A minibinder against a Bradyrhizobium N-acetyltransferase

The surface that the binder covered on this Bradyrhizobium N-acetyltransferase took in a loop near the N-terminus, neighbouring strands, a central helix and the long C-terminal helix. The binder was a helical protein of 94 residues. None of the designs was made or assayed, so all structures and outcomes are computed predictions.

Target sequence: MTQRRIIYGESADMCRWAAATIGAGGGFSSDAHAIGMEVDGEIVAVTVWNCFETHNCLMSIASDGSKRWMTREFLFRSFAYPYIQLGLPRTTTKSDERNLPSIRLAHHLGYREEGRLRKAAPGGRGDIVFGMLKEECRWIDRRFAEIAAKAEREVQNG

Starting binder sequence: MDLSDEDMILALKLMKAFYIKNMEKLKKIEEKVKNPEDEKKYEKLKDQSFKNMDEFFAEFMDGGDKSADDIFKNLKKKLDDDFDDFFDDLDDFD

In silico complex, binder last:
């Protein structure tokens, strides 16, 4: 039936696809990492993480406009990277205030509005800044999240 | 299968240390990139490094049909193979 595959090891190509798809003319910063979702030989979405800080990173999902990428596996991997593998307590995403589909997606994923960056988008528009805390993320397997939380505590105590 | 939880905890701690060291290695190589040919080689090296980590995590987190023992065995094997030099360096952090 439908052939689905997560693309690893092609971050540079995935970032170029994502930048072209969302109209990010300058591309992503050099620290960017990305995975892709392929369905029947076609890339349908890319998750990009960049601007890494001690406690945060930016997270962007570019898609072909379909819902074919919204699988449990792809969402799990997309959020597991910052929260589990990197151990970050939060991630940030941004949307042009007029990009209603992007804003609805951010809310659907569980992001909360945290602020607005005035004149950060074309035409004098602002960007909406969204954030999600690790403990708010519903896309990570609960048992795995508990194991990871214990691992983090043992690092802090040892 | 709570016995695998403590081994998984240890494995996650070691994987995080490996990730940090690998990113440090990549950064040092990036600083030596001087021309477009080296830039392409660096991109491929960076992609392979992320692929190794991402696929390892995917296998670790996708324990579907595999038993807990099989998942742990595979994780320990990969850690032993990929982290030998890191374990030698890790003694300096104790």
């Amino acid at each position: 039936m439908t052939q689905r595959r997560i693309i690893y090891g092609e971050s540079a190509d995935m970032c170029r696809w994502a930048a072209a798809t969302i109209g990010a003319g300058g591309g992503f910063s050099s620290d960017a990492h990305a995975i892709g979702m392929e369905v029947d030989g076609e890339i349908v979405a890319v998750t990009v993480w960049n601007c890494f800080e001690t406690h945060n990173c930016l997270m962007s999902i570019a898609s072909d406009g379909s819902k074919r990428w919204m699988t449990r596996e792809f969402l799990f991997r997309s959020f597991a990277y910052p929260y589990i593998q990197l151990g970050l307590p939060r991630t940030t995403t941004k949307s042009d205030e007029r990009n209603l589909p992007s804003i609805r997606l951010a809310h659907h994923l569980g992001y909360r509005e945290e602020g607005r960056l005035r004149k950060a988008a074309p035409g004098g528009r602002g960007d909406i800044v969204f954030g999600m805390l690790k403990e708010e993320c519903r896309w990570i397997d609960r048992r795995f999240a508990e194991i990871a939380a214990k691992a983090e505590r043992e690092v802090q105590n040892g | 299968m709570d016995l695998s939880d403590e081994d998984m905890i240890l494995a996650l701690k070691l994987m995080k240390a490996f990730y940090i060291k690998n990113m440090e290695k990549l950064k040092k190589i990036e600083e030596k990139v001087k021309n477009p040919e080296d830039e392409k080689k660096y991109e491929k090296l960076k992609d392979q490094s992320f692929k190794n980590m991402d696929e390892f995590f995917a296998e670790f987190m996708d324990g579907g049909d595999k038993s807990a023992d099989d998942i742990f065995k595979n994780l320990k094997k990969k850690l032993d193979d990929d982290f030998d030099d890191f374990f030698d360096d890790l003694d300096d952090f104790d």

Each design was built from the current lead and compared with it. Edited residues belong to the binder, and the partners they touched belong to the target.

The first design changed aspartate 5 to isoleucine, aspartate 47 to glutamate and lysine 51 to isoleucine. The starting binder had no dependable placement on the target, so these residues had no assignable partners. Predicted affinity worsened. The variant could not be placed reliably either, leaving no contacts to explain the result, and the starting binder remained the current lead.

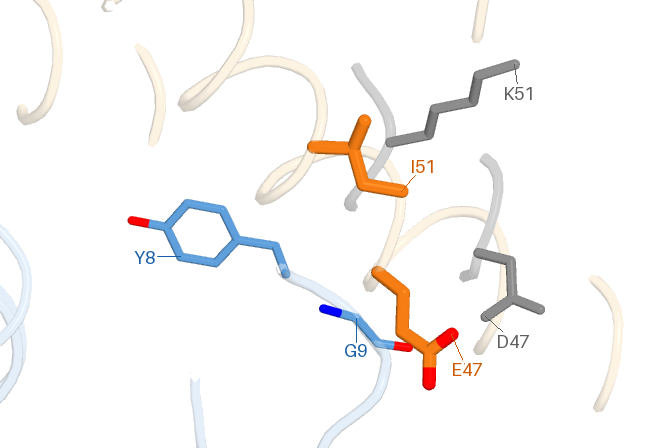
Aspartate 47 to glutamate and lysine 51 to isoleucine near target Tyr8 and Gly9, with the old binder laid onto the new pose, old side chains gray, new ones orange and target residues blue. These views use one predicted model apiece and draw its polar contacts as dashes; the discussion ignores those that don't recur across predictions.

Methionine 1 to serine, tyrosine 19 to arginine and aspartate 65 to glycine were examined next, again with no known partners. Modelled binding was enhanced, and this design became the current lead. The binder now had a defined position, with its Arg19, in the first helix, hydrogen-bonded to target Tyr81 and resting against Leu86. Binder Ser1 grazed Arg143, while Gly65 made no lasting contact. Arginine's long reach and hydrogen-bond donors may have helped, though its share could not be separated.

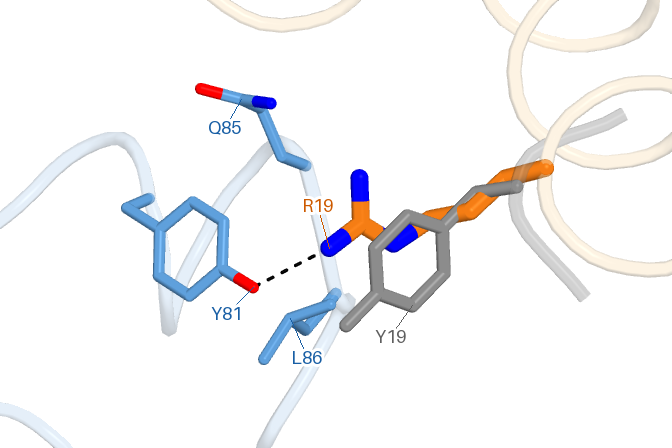
Tyrosine 19 to arginine, with target Tyr81, Gln85 and Leu86.

The third design changed leucine 12 to phenylalanine, leucine 45 to isoleucine and methionine 61 to valine. In the first helix, Leu12 had touched target Ile147 and Ala148. In the second, Met61 had touched Phe76, Ala80 and Phe144, and Leu45 had no steady partner. The modelled interface was plausibly more stable, and all three edits were kept. Binder Phe12 added Ile84 and Phe144 to leucine's contacts, suggesting that the larger ring better filled the hydrophobic space between two target helices. Val61 gave up Ala80, which binder Phe57 took over, and Ile45 stayed out of contact.

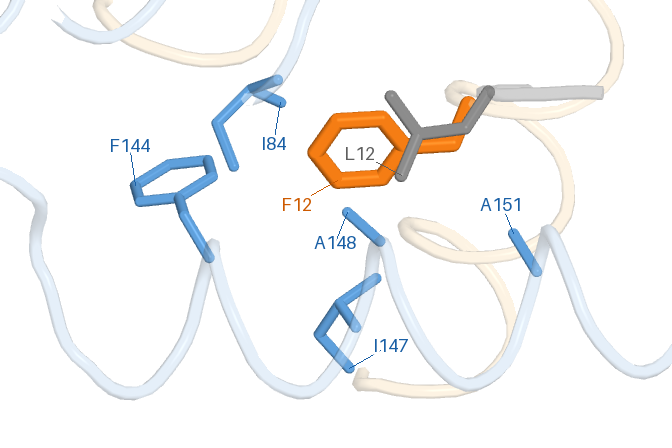
Leucine 12 to phenylalanine, with target Ile84, Phe144, Ile147, Ala148 and Ala151.

Aspartate 54 to phenylalanine and alanine 58 to aspartate followed, both in the second helix. Each old residue had touched target Tyr8, and Asp54 had also hydrogen-bonded to His33 and Gln85. Predicted affinity improved, giving a new lead. Phe54 lay against Tyr8, Ile35, Trp49, Arg77 and Tyr81, while Asp58 hydrogen-bonded to Tyr8 and formed a salt bridge with Arg77. The pair probably put a ring in largely aromatic surroundings and an acid beside a positive charge. Binder Asp47 also gained a hydrogen bond to Ser11, although binder Arg19 lost its bond to Tyr81.

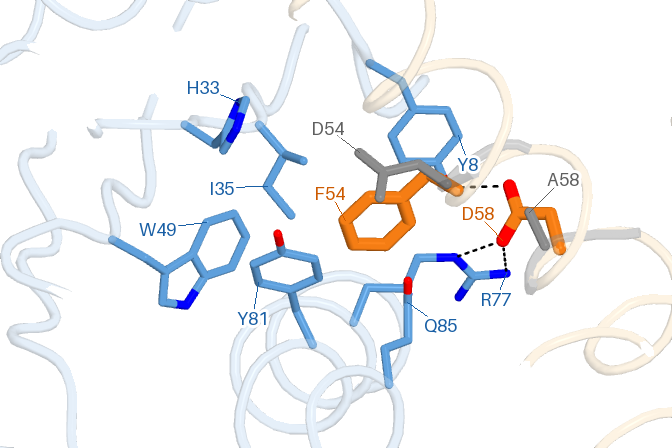
Aspartate 54 to phenylalanine and alanine 58 to aspartate, with target Tyr8, Trp49, Arg77 and Tyr81.

The next design tested serine 1 to methionine and leucine 3 to phenylalanine. In the binder's opening loop, Ser1 had brushed target Arg143 and Leu3 had bonded to it through the backbone. Computed binding was diminished, and the edits were dropped. Met1 lost the light contact, Phe3 kept the backbone bond, and binder Asp62 gained a salt bridge with Arg77. These changes did not explain the decline.

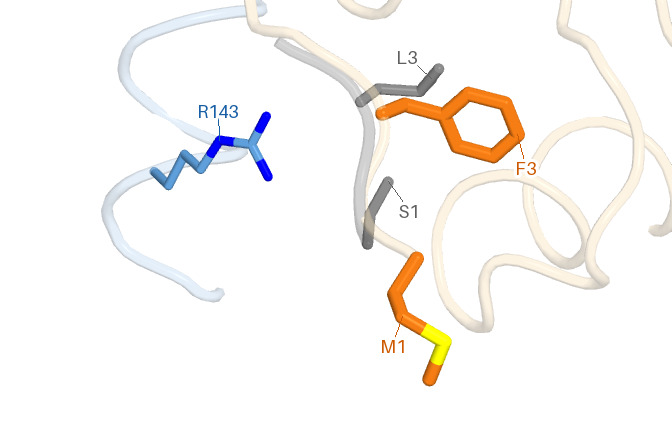
Leucine 3 to phenylalanine and serine 1 to methionine, with target Arg143.

Alanine 17 to isoleucine and aspartate 38 to glutamine altered helical positions with no steady target contact. The predicted interface was plausibly more stable, and the design took over as the current lead. Neither new residue engaged the target, but binder Asp62 gained a salt bridge with Arg77. That bridge had also appeared in the preceding design, so it was an incomplete explanation. An effect on the binder's own fold was possible.

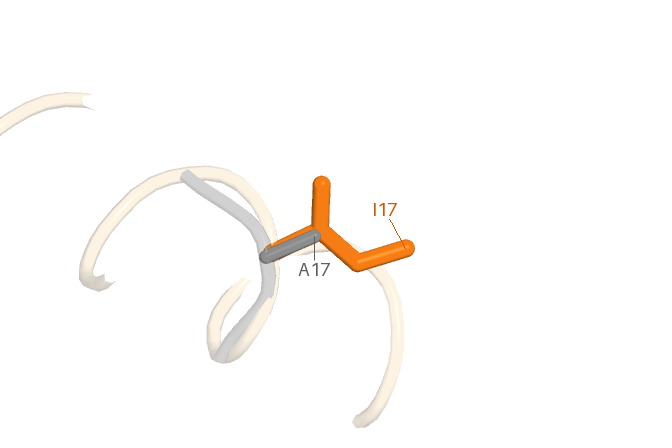
Alanine 17 to isoleucine, with no target residue near enough to draw.

The seventh design changed isoleucine 9 to asparagine and phenylalanine 50 to tryptophan. Ile9 had touched target Lys150 and Ala151, and Phe50, in the second helix, had sat against His33, Ala34, Ile35, Trp49 and Tyr81. Predicted affinity worsened sharply, and the design was discarded. Asn9 traded its nonpolar contacts for a hydrogen bond to Glu154. Trp50 kept its neighbours and added a hydrogen bond to Tyr81, but binder Asp47 lost its bonds to Ser11. Either lost packing at position 9 or displacement by the bulkier ring could have been responsible.

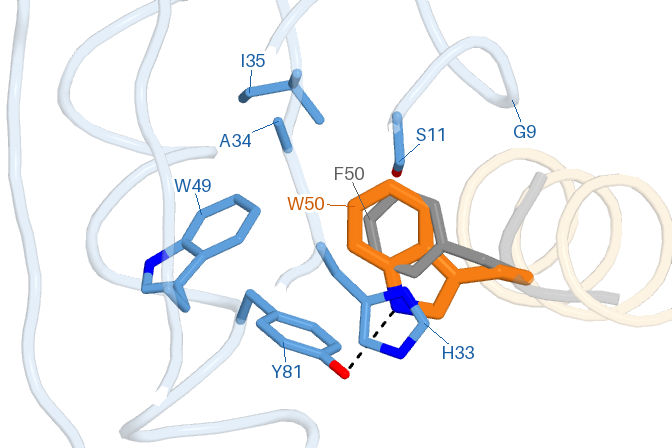
Phenylalanine 50 to tryptophan, with target Ser11, His33, Ile35, Trp49 and Tyr81.

Arginine 19 to lysine, aspartate 47 to asparagine and glutamate 55 to isoleucine were examined together. Asp47 had touched target Gly9 and hydrogen-bonded to Ser11, including its backbone. Arg19 had only skimmed Tyr81, Gln85 and Leu86, and Glu55 had skimmed Tyr8. Modelled binding was greatly diminished, and the current lead stood. Asn47 kept Gly9 but lost the hydrogen bonds, Lys19 rested on Leu86, and Ile55 had no steady partner. A carboxylate accepts hydrogen bonds more strongly than an amide, which may have mattered at this target loop.

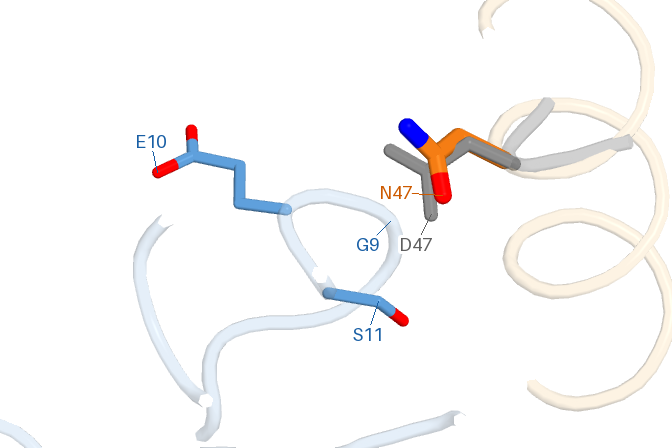
Aspartate 47 to asparagine, with target Gly9, Glu10 and Ser11.

Another design changed methionine 15 to valine, aspartate 47 to leucine and phenylalanine 54 to leucine. Met15 had touched target Gln85, Asp47 had held the Ser11 loop, and Phe54 had lain among Tyr8, Ile35, Trp49, Arg77 and Tyr81. The modelled interface was plausibly far less stable, and nothing was kept. The binder could no longer be placed with confidence. Removing a hydrogen-bonding group and an aromatic ring together was a likely cause, though no single edit could be blamed.

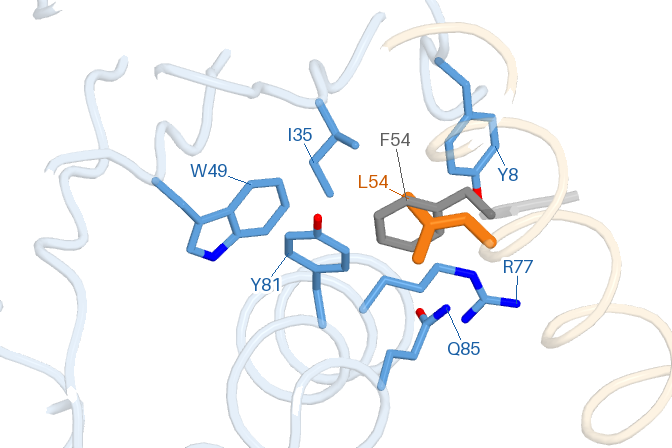
Phenylalanine 54 to leucine, with target Tyr8, Ile35, Trp49, Arg77 and Tyr81.

Isoleucine 9 to leucine came with lysine 28 to glutamate and aspartate 85 to glutamate. Only Ile9 had steady partners, target Lys150 and Ala151. Predicted affinity improved, and this became the current lead. Leu9 kept both and reached Ile147, binder Lys13 settled against Ala151, and neither glutamate engaged the target. Alongside the asparagine design, this suggested that position 9 suited a nonpolar side chain, with leucine's branching perhaps the better fit.

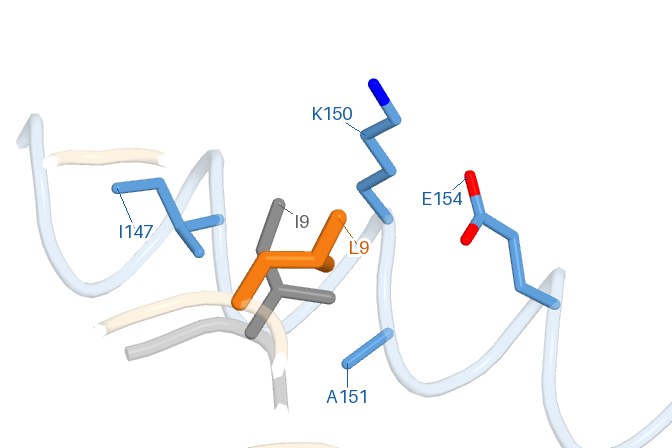
Isoleucine 9 to leucine, with target Ile147, Lys150, Ala151 and Glu154.

The following design tested glutamate 6 to lysine and phenylalanine 50 to alanine. Glu6 had no steady partner, whereas Phe50 had covered target His33, Ala34, Ile35, Trp49 and Tyr81. Computed binding was greatly diminished, and the edits were set aside. Lys6 made no lasting contact, Ala50 only grazed His33, and binder Phe54 lost Arg77. A methyl group probably left the ring's space unfilled.

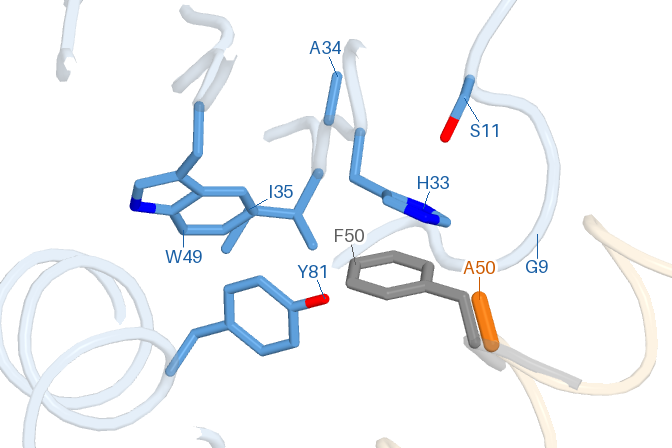
Phenylalanine 50 to alanine, with target His33, Ala34, Ile35, Trp49 and Tyr81.

Phenylalanine 50 to alanine was then paired with methionine 53 to glutamate and aspartate 89 to leucine. Phe50 had its broad contact around target Ile35, Met53 had brushed Gln85, and Asp89, in the third helix, had no steady partner. The predicted interface was plausibly far less stable, so the current lead was retained. Glu53 and Leu89 behaved much like their predecessors, but Ala50 again merely brushed His33, and binder Asp47 lost its bond to the Glu10 backbone. The missing ring was the likeliest cause.

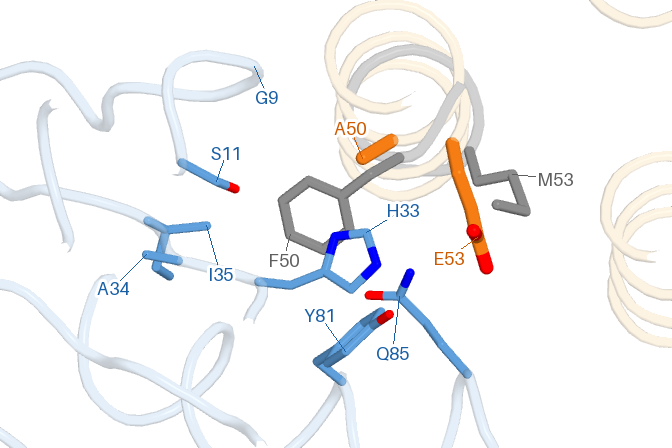
Phenylalanine 50 to alanine and methionine 53 to glutamate, with target His33, Ile35, Tyr81 and Gln85.

Methionine 8 to leucine also accompanied phenylalanine 50 to alanine. Met8 had touched target Phe144 and Ile147, and Phe50 the patch around Ile35. Predicted affinity worsened sharply, and the design was dropped. Leu8 preserved methionine's contacts, while Ala50 kept only a trace of contact with His33. The alanine edit was never tested alone, but large declines with three different sets of companions pointed to the loss of the ring.

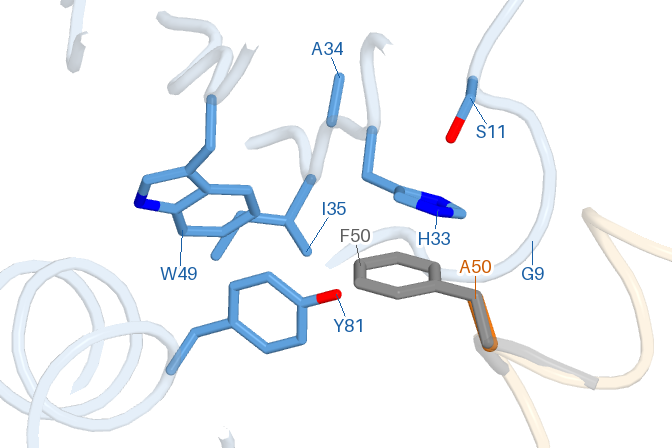
Phenylalanine 50 to alanine, with target Ser11, His33, Ile35, Trp49 and Tyr81.

Aspartate 2 to glutamate and phenylalanine 18 to methionine involved residues with no steady target partners. Modelled binding was greatly diminished, and neither edit was kept. The new residues also stayed clear of the target, and binder Arg19 gained contact with Gln85, which did not account for the result. Phe18 may have supported the binder's fold.

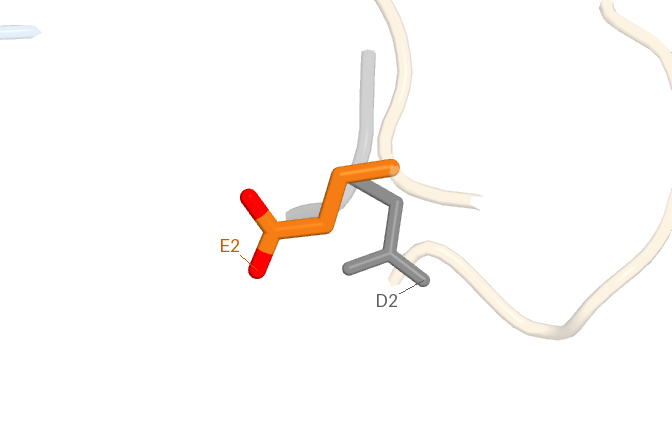
Aspartate 2 to glutamate, with no target residue near enough to draw.

The next design changed phenylalanine 12 to methionine and valine 61 to lysine. Phe12 had touched target Ile84, Phe144, Ile147 and Ala148, and Val61 had touched Phe76 and Phe144. The modelled interface was plausibly less stable, and the current lead stayed. Met12 missed Ile84, as leucine had. Lys61 kept valine's partners but brought a positive charge near Arg77, whose salt bridge with binder Asp62 disappeared. Poorer filling and repulsion could both have contributed.

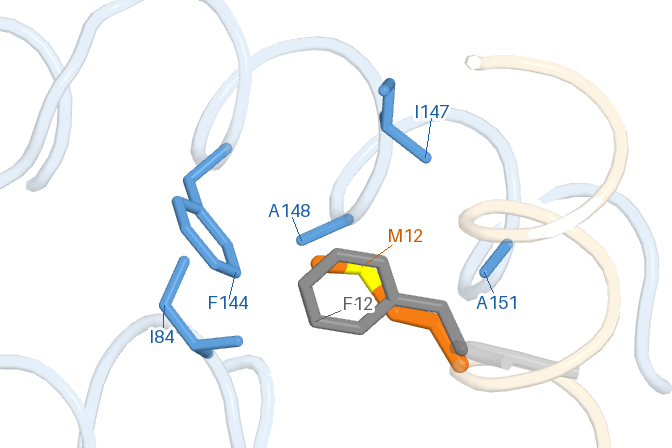
Phenylalanine 12 to methionine, with target Ile84, Phe144, Ile147, Ala148 and Ala151.

Serine 4 to isoleucine was combined with phenylalanine 57 to tryptophan. Ser4 had skimmed target Arg143, and Phe57, in the second helix, had lain against Phe76, Ala80 and Gln85. Predicted affinity worsened sharply, and both edits were discarded. Ile4 still only skimmed Arg143. Trp57 added Arg77 and Ile84, but binder Asp47 lost hydrogen bonds to Glu10 and Ser11. The larger ring may have shifted the helix away from that loop.

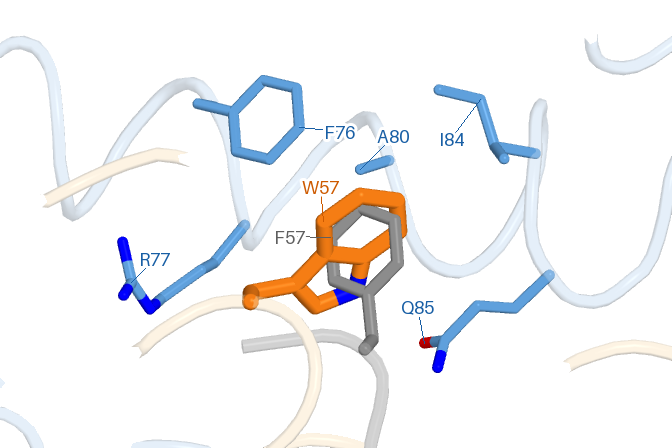
Phenylalanine 57 to tryptophan, with target Phe76, Arg77, Ala80, Ile84 and Gln85.

Leucine 3 to tyrosine, glutamine 48 to lysine and methionine 53 to glutamate were examined together. Leu3 had bonded through its backbone to target Arg143, Met53 had brushed Gln85, and Gln48 had no steady partner. Computed binding was greatly diminished, and the current lead was unchanged. No reliable placement emerged, so contacts could not explain the result.

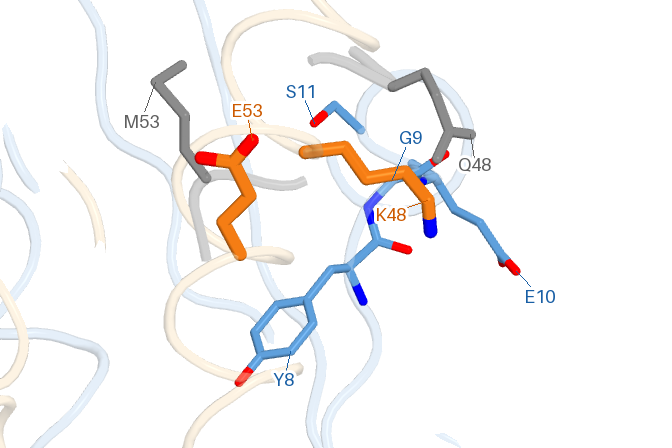
Methionine 53 to glutamate and glutamine 48 to lysine, laid onto the earlier design's pose, with target Tyr8, Gly9, Glu10 and Ser11.

The best design overall was the tenth, which carried the edits of the second, third, fourth and sixth designs along with its own. It had a confidently modelled interface and was predicted to bind far better than the start.

Final binder sequence: SDLSDEDMLLAFKLMKIFRIKNMEKLKEIEEKVKNPEQEKKYEKIKDQSFKNMFEFFDEFVDGGGKSADDIFKNLKKKLDDDFDEFFDDLDDFD

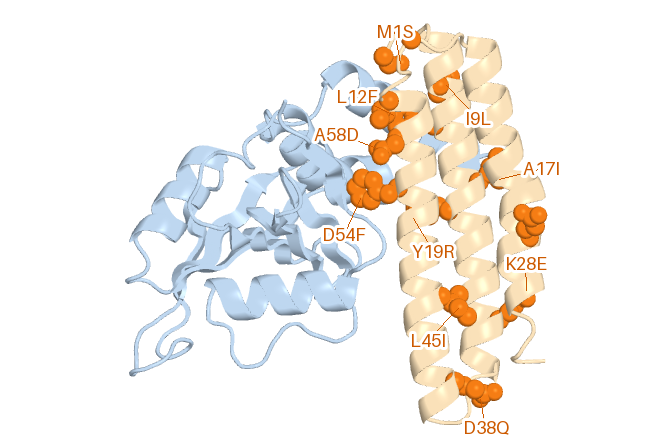
The final complex, with the target pale blue, the binder pale orange and side chains that differ from the start as orange spheres.

The predictions favored a nonpolar centre supplied by two binder helices. On the second, Phe50 and Phe54 covered the target surface around Ile35 and Tyr81, while Phe57 and Val61 met Phe76. On the first, Phe12 reached between target Ile84 and Phe144, with Met8 and Leu9 against Ile147. Around this centre, the favored design matched polar groups to the target: binder Asp47 to the loop at Glu10 and Ser11, Asp58 and Asp62 to Arg77, Asp5 to Arg143, Lys13 to Glu154, and Lys16 and Arg19 to Glu152.

Because edits came in groups, the cautions were inferences. The predictions argued against smaller side chains at binder positions 12, 50 and 54, tryptophan at 50 or 57, a polar residue at 9, loss of the carboxylate at 47, and a positive charge near target Arg77.